# A nanobody against a response regulator, side chain by side chain

Let's begin with a phenylalanine. It sits on a helix of our target, a two-component response regulator from the Rhizobium/Agrobacterium group, with a loop on one side and leucines and glutamates nearby.

Here is the target: MNVLVLEDDVLLAMDVEDYLIEQGHQVVGPFARIPQALAAIREGRIDGAILDLNLNGELSFPVIEALQERGIPLIVCSGYAELPELKATLAGLPLIAKPWNPQKMSMLMDEHFPALPERRAASN

And here is the starting nanobody: DVQLVESGGGLVQPGGSLRLSCAASGFTSSIASLGWFRQAPGKEREFIGAILLPLGLWWYAYSEKGRFTISRDNSKNTLYLQMNSLRPEDTAVYYCAAFEELGSIASYAKYWGQGTLVTVSS

In silico complex, binder last:
Amino acid sequence: MNVLVLEDDVLLAMDVEDYLIEQGHQVVGPFARIPQALAAIREGRIDGAILDLNLNGELSFPVIEALQERGIPLIVCSGYAELPELKATLAGLPLIAKPWNPQKMSMLMDEHFPALPERRAASN
Amino acid sequence: DVQLVESGGGLVQPGGSLRLSCAASGFTSSIASLGWFRQAPGKEREFIGAILLPLGLWWYAYSEKGRFTISRDNSKNTLYLQMNSLRPEDTAVYYCAAFEELGSIASYAKYWGQGTLVTVSS
């Protein structure tokens, strides 16, 4: 599955990338900035996305909107300071609090992302 | 009473730049965000971008990324919209709006300014 990653912290971006590769996905990015992510959404085939909510003070809502407009499933990563203030706006979006962990991420991906292409092909 | 007064509109050539200001006064503690909208002739008001005042976080509409920048001065009572590389399709009345929550939908705005006209014409 082609999974877009938007995260401006290099170490966190590498951790998410490594996790996704281990799960058999291809990573689009990781991107640190919104315009790069938007360009990839317009040009590439994206099957799912994992997004940091706060990118150096800029909220990633333009990317969230672009993904939702295209019906692409997404998971939002958020810090604790942001959650109470934005809880109503983020209602109904899959959220993972930082620091994220592999078990929680796997649960959210299984619930919100389509089955892995190899799983669907194998079961057929 | 909350009042929003836009200024800085005018006539500008294609490729030009313009900086709009929104002077805000009479804020109540219930106002959480300030944003910019525009309305071209015959169209609905279109969201440009906004700032969430308590956290100082900002965001832009999907379609306007890259040419427009929102900022505020350190007094926190003036919101700016810097517009670069202007095109004739940017011709519109530009509005400042105030929201009691995070706002990007025009019908949810609590307060509006009177608007400032920007005309981009060769």

Every structure and binding effect here is a model prediction, so experiments might tell a different story.

At the start, the binder's CDR2 lies along the target's loop from G57 to L59 and reaches its F61, E85 and L86. From CDR3, binder L102 rests against target F61, L86 and T89. Each mutant is made from the best design so far, which we call the parent, and mutations are always in the binder.

## CDR3 and the helical face

We begin with S33->A + G103->L, and per the model, binding moves sharply upward relative to the parent. Position 33, in CDR1, has no lasting contact either way, and the new L103 only grazes target A88 and T89. But its neighbours rearrange: binder L102 leaves target F61 and gains a backbone hydrogen bond to T89, while binder I105 settles against target F61 and I64. Replacing a flexible glycine may favor this loop shape, though we cannot separate the two mutations. Both carry forward.

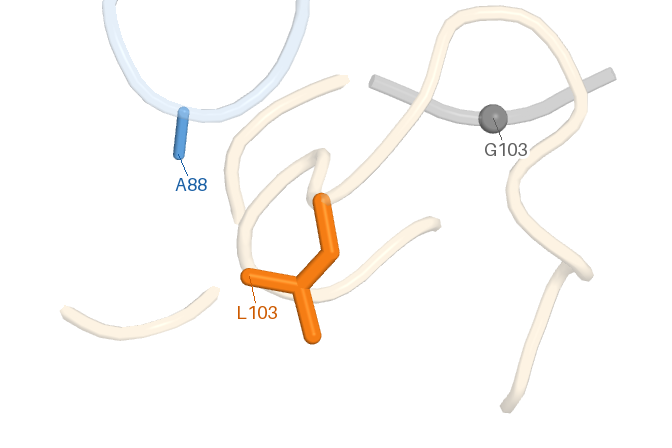
G103->L near target A88, with the old binder laid onto the new pose; in close-ups, old side chains are gray, new ones orange and target residues blue. Throughout, dashed lines are the polar contacts of just the one model drawn; only those that persist from model to model count as bonds in the text.

Adding Y108->D to the binder should make binding tighter. Neither side chain at this CDR3 position holds a contact with the target, and binder L102 actually loses its packing against target T89, so the contacts don't explain the gain. This mutant becomes the parent.

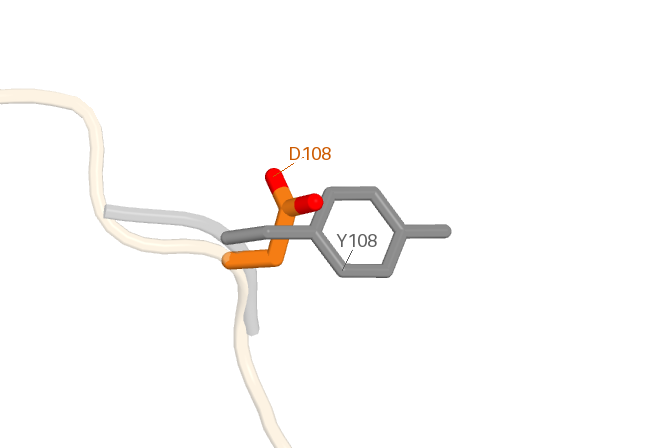
Y108->D, with no target residue close enough to draw.

## CDR2, the target's loop and the nearby helices

After L52->F + L55->Y + I105->E, the binder likely binds far more loosely. In the parent, L52 touches target L86, L55 meets target E82 and E85, and I105 covers target F61, I64 and T89. The mutant cannot be placed reliably. Larger rings may crowd CDR2, or a carboxylate may suit the greasy patch poorly. We keep the parent.

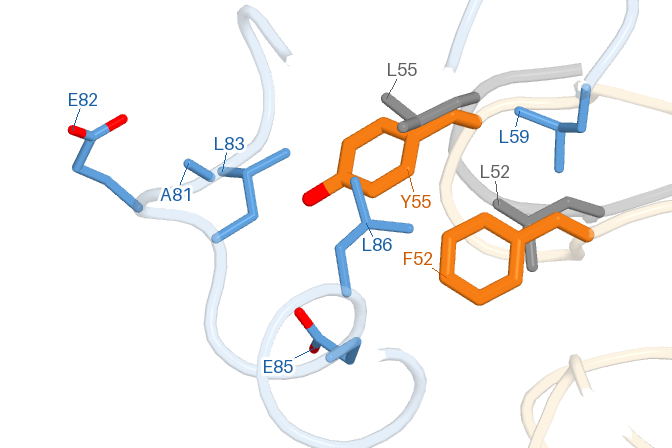
L52->F + L55->Y among target L59, E82, E85 and L86.

The predicted outcome of L52->K alone is a large loss of binding. The model finds no trustworthy arrangement for this complex. Although target glutamates are nearby, the leucine's actual partner is target L86, so I read this as a hydrophobic spot that takes a charge badly.

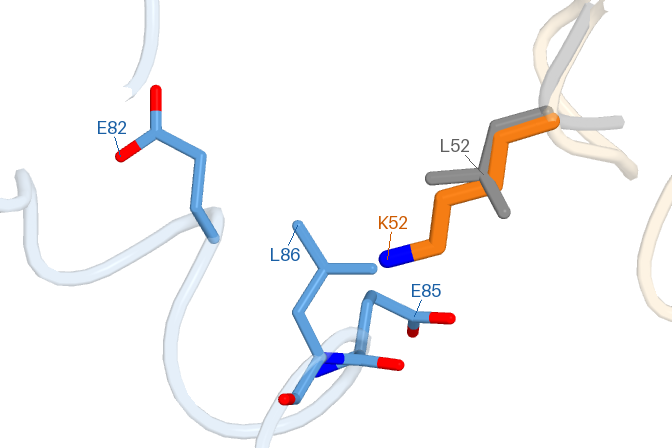
L52->K, laid onto the parent's pose, near target E82, E85 and L86.

Upon W58->P, the complex is expected to form much less readily. The parent's W58 makes backbone-to-backbone hydrogen bonds with target G57 and L59 and lies against G57 and E58. Proline retains only the bond to L59, the binder shifts, and its L102 loses the hydrogen bond to target T89. Proline has no amide hydrogen to donate, which plausibly disrupts the backbone pairing.

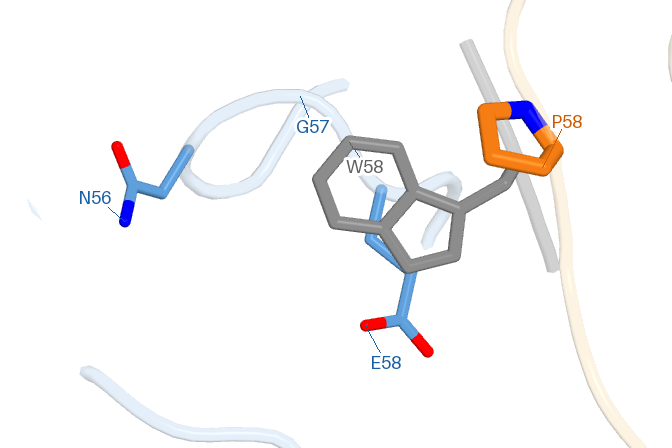
W58->P beside target N56, G57 and E58.

With W58->M + I105->Q, modelled binding moves steeply downward from the parent. We have no dependable structure, so we reason from the old contacts. Methionine takes the broad ring away from target G57 and E58, and glutamine brings a polar amide to where isoleucine meets target F61 and I64. Either could be responsible.

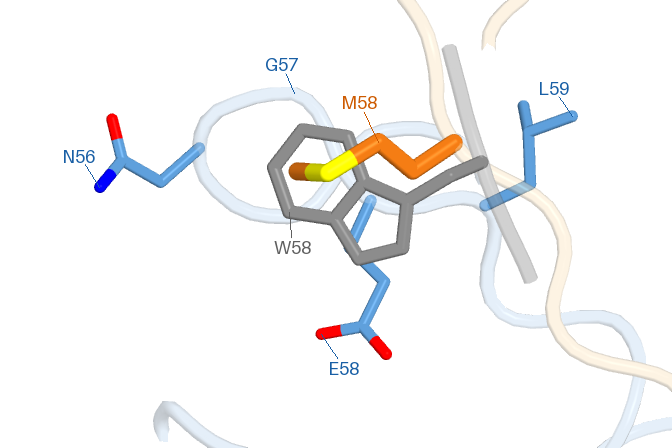
W58->M along target N56, G57, E58 and L59.

Adding L57->V + L102->T should make binding much weaker. In the parent, L57 lies across target N54, G57 and L59, and L102 hydrogen-bonds to target T89. Both replacements are shorter and branch next to the backbone, which might cost reach or alter loop shape. The mutant's placement is too uncertain to tell.

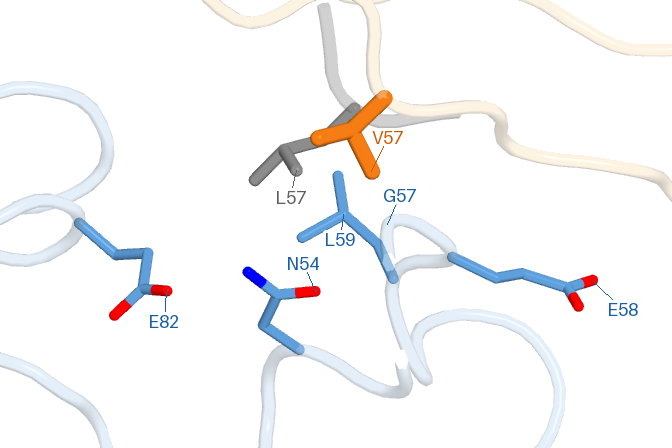
L57->V, laid onto the parent's pose, near target N54, G57 and L59.

After P54->R + W59->I + L102->W, the binder likely holds on far more loosely. The parent's P54 touches target E85, its W59 lies against target L59 and F61, and its L102 bonds to target T89. Both binder loops change at once, and no convincing pose emerges. Removing a ring in one place and forcing one in elsewhere may spoil the fit.

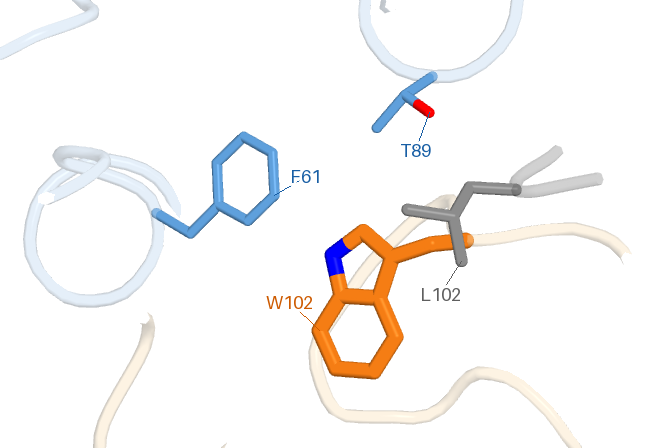
L102->W, laid onto the parent's pose, beside target F61 and T89.

## The acidic rim and the region around T89

The computed outcome of P54->K + L57->F + A106->R is a gain in binding. Binder A106 only brushes target E65, whereas arginine reaches E65 and E69 and forms salt bridges with them. Binder F57 keeps the leucine's contacts and adds target E82, while K54 has less contact with target E85 than proline does. Binder Y60 and L102 also regain their packing against target E58 and T89, respectively. Charge pairing is an attractive explanation, but nothing isolates it. All three mutations enter the parent.

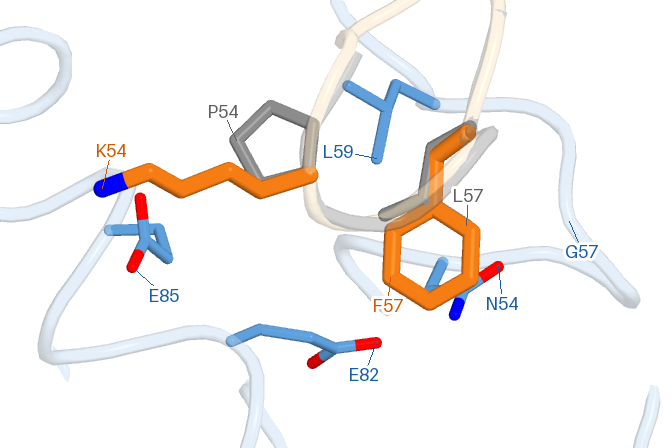
P54->K + L57->F with target N54, G57, L59, E82 and E85.

Upon L102->A, the complex is predicted to form far less readily. Leucine both nestles against target T89 and hydrogen-bonds to it through the backbone, while alanine keeps no steady contact. Notice that alanine has the same backbone groups to offer. The larger side chain probably holds them in position.

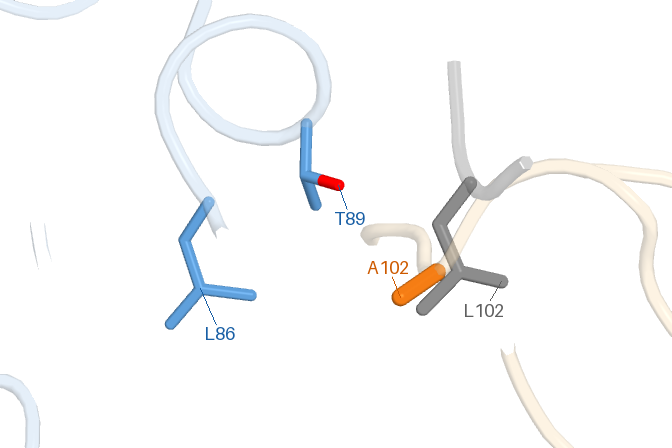
L102->A near target L86 and T89.

Next comes S104->L + R106->Y, and per the model, binding drops well below the parent's, a large loss. Binder L104 gains packing against target F61 and T89, where serine only skims T89. But tyrosine loses the salt bridges to target E65 and E69, the pose shifts, and binder I105 comes off target F61. The new hydrophobic contact apparently cannot pay for those losses, and may itself displace its neighbour.

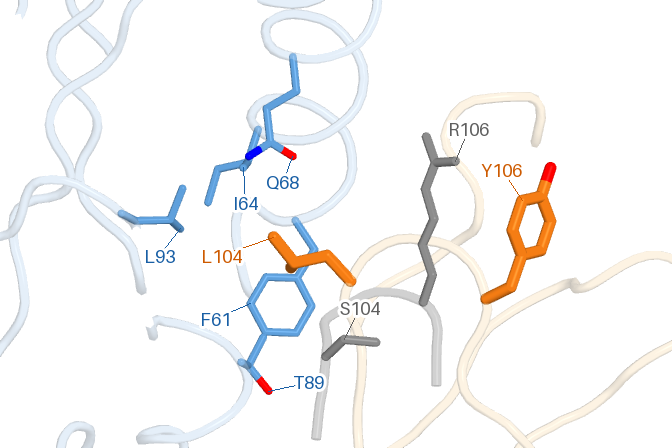
S104->L + R106->Y, with the old binder laid onto the new pose, near target F61, I64, Q68 and T89.

## The target's loop and the patch around F61

Adding F57->D + W59->Y + L103->Y should weaken binding greatly. The model cannot settle on a pose. Aspartate would put a negative charge where the parent's F57 meets target L59 and E82, an unwelcoming pair of neighbours. Still, tyrosine might also fit poorly in place of binder W59, against target F61, or of binder L103, beside target A88.

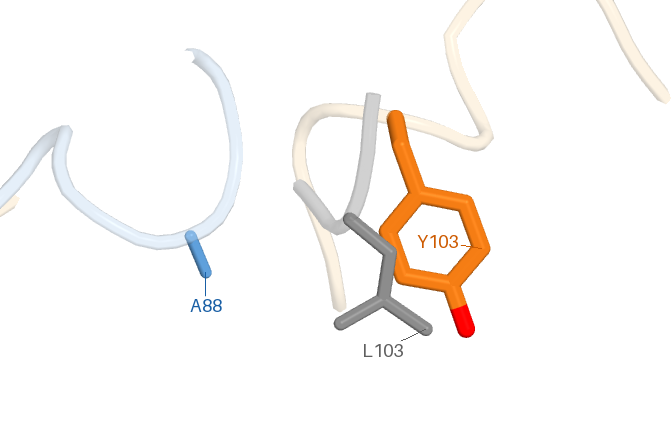
L103->Y, laid onto the parent's pose, near target A88.

After K54->S + W58->T, the binder likely binds much more loosely. Serine gains a hydrogen bond to target E85, and threonine preserves the backbone pairing with target G57 and L59. What disappears is the tryptophan's packing against target G57 and E58, along with the salt bridge from binder R106 to target E69. The added hydrogen bond seems a poor trade.

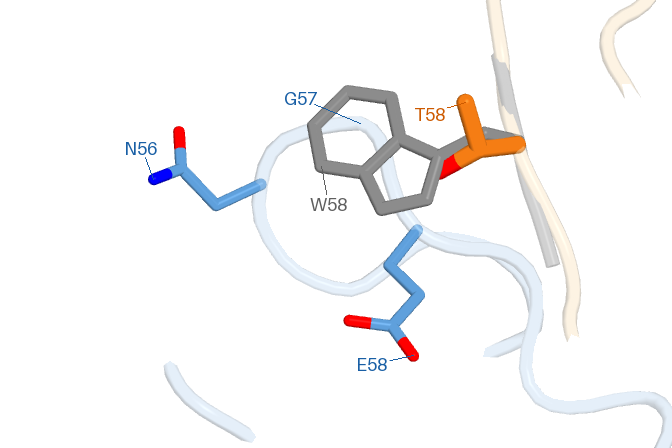
W58->T beside target N56, G57 and E58.

The expected outcome of K54->S + F57->L + W58->T is a loss of binding, though a milder one than we just saw. Again serine bonds to target E85 and the tryptophan's packing goes, and now leucine gives up target E82 as well. Binder R106 keeps its bridge to target E69 this time, which may soften the loss. The comparison cautions us against assuming that phenylalanine beats leucine at binder position 57.

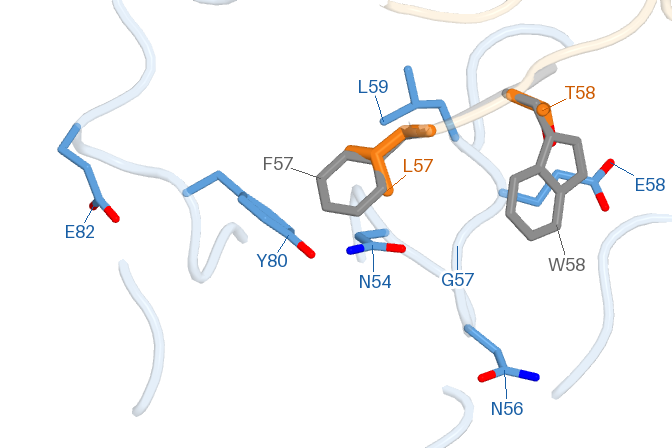
F57->L + W58->T with target N54, G57, E58, L59 and E82.

Upon W59->S + I105->F, the modelled complex forms much less readily. Serine makes only glancing contact with target L59 and F61, where tryptophan sits snugly. Phenylalanine keeps target F61 but loses I64 and E65, and binder L102 loses part of its hold on target T89. Both mutations appear to thin the coverage of this patch, so neither can take the blame alone.

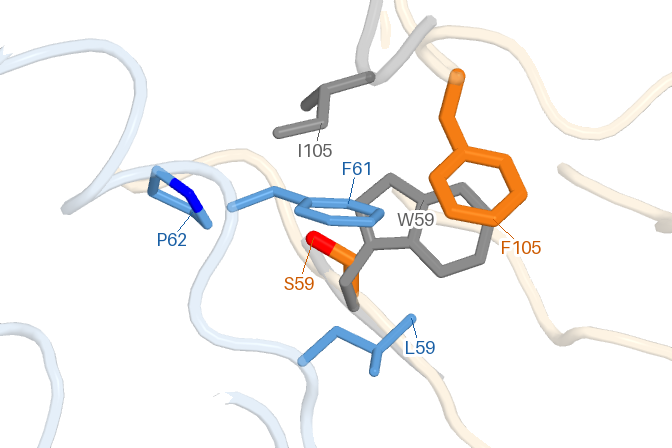
W59->S + I105->F, with the old binder laid onto the new pose, near target L59, F61 and P62.

Now take W58->T by itself: predicted binding moves downward relative to the parent. The backbone bonds to target G57 and L59 survive, and binder K54 gains contact with target E85, but the packing against target G57 and E58 is gone. With the mutation isolated, we can infer that the ring contributes something beyond backbone pairing. A glycine, having no side chain, leaves room for a flat ring to lie close.

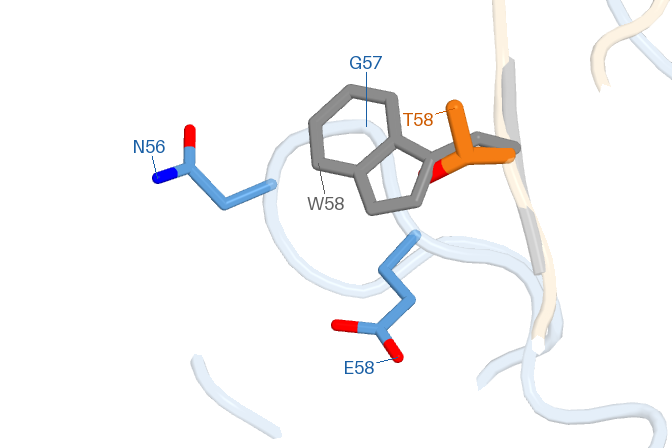
W58->T on its own, with target N56, G57 and E58.

Adding F57->L + W58->T + I105->T should make binding weaker. Leucine loses target E82, and binder position 58 again loses its packing. Binder T105 stays against target F61 and E65 and hydrogen-bonds to E65, but no longer reaches I64. The loss is broadly like that from W58->T alone, so threonine may be tolerable at 105. The parent stands.

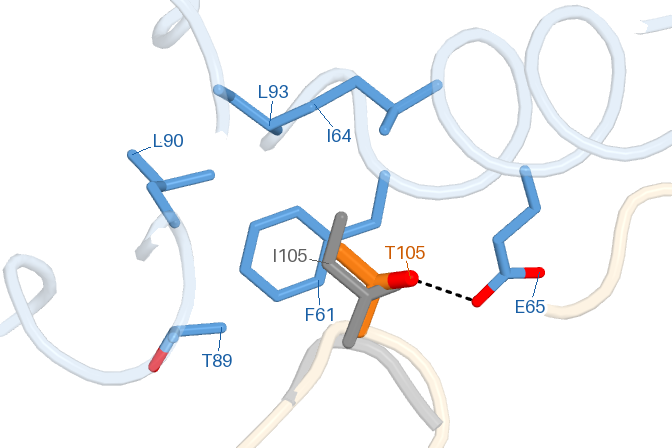
I105->T among target F61, I64, E65 and T89.

## The interface as a whole

The best design in the series carries S33->A + P54->K + L57->F + G103->L + A106->R + Y108->D, and is predicted to bind far better than the start.

Here is its sequence: DVQLVESGGGLVQPGGSLRLSCAASGFTSSIAALGWFRQAPGKEREFIGAILLKLGFWWYAYSEKGRFTISRDNSKNTLYLQMNSLRPEDTAVYYCAAFEELLSIRSDAKYWGQGTLVTVSS

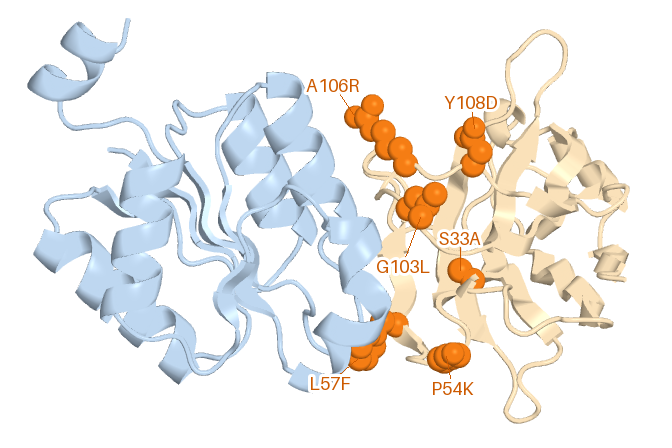
The whole final complex, with the target pale blue, the binder pale orange and side chains that differ from the start as orange spheres.

So what does this target want? In CDR2, the predictions favor a backbone that pairs with target G57 and L59, with tryptophan at binder position 58 lying over the loop. They favor leucine at 52 against target L86 and, on evidence from combined mutations, leucine or phenylalanine at 57 and tryptophan at 59. Framework Y60 and Y62 also touch the target, but remain untested.

In CDR3, they favor leucine at 102 against target T89. Less directly, they support isoleucine at 105 over target F61 and I64, and arginine at 106 facing target E65 and E69. Binder A33, K54, L103 and D108 accompany predicted gains while making little or no contact.

They argue most clearly against lysine at binder position 52, proline or threonine at 58, and alanine at 102. More broadly, they favor keeping hydrophobic side chains on the hydrophobic centre, preserving the backbone hydrogen bonds, and placing positive charge at the acidic rim.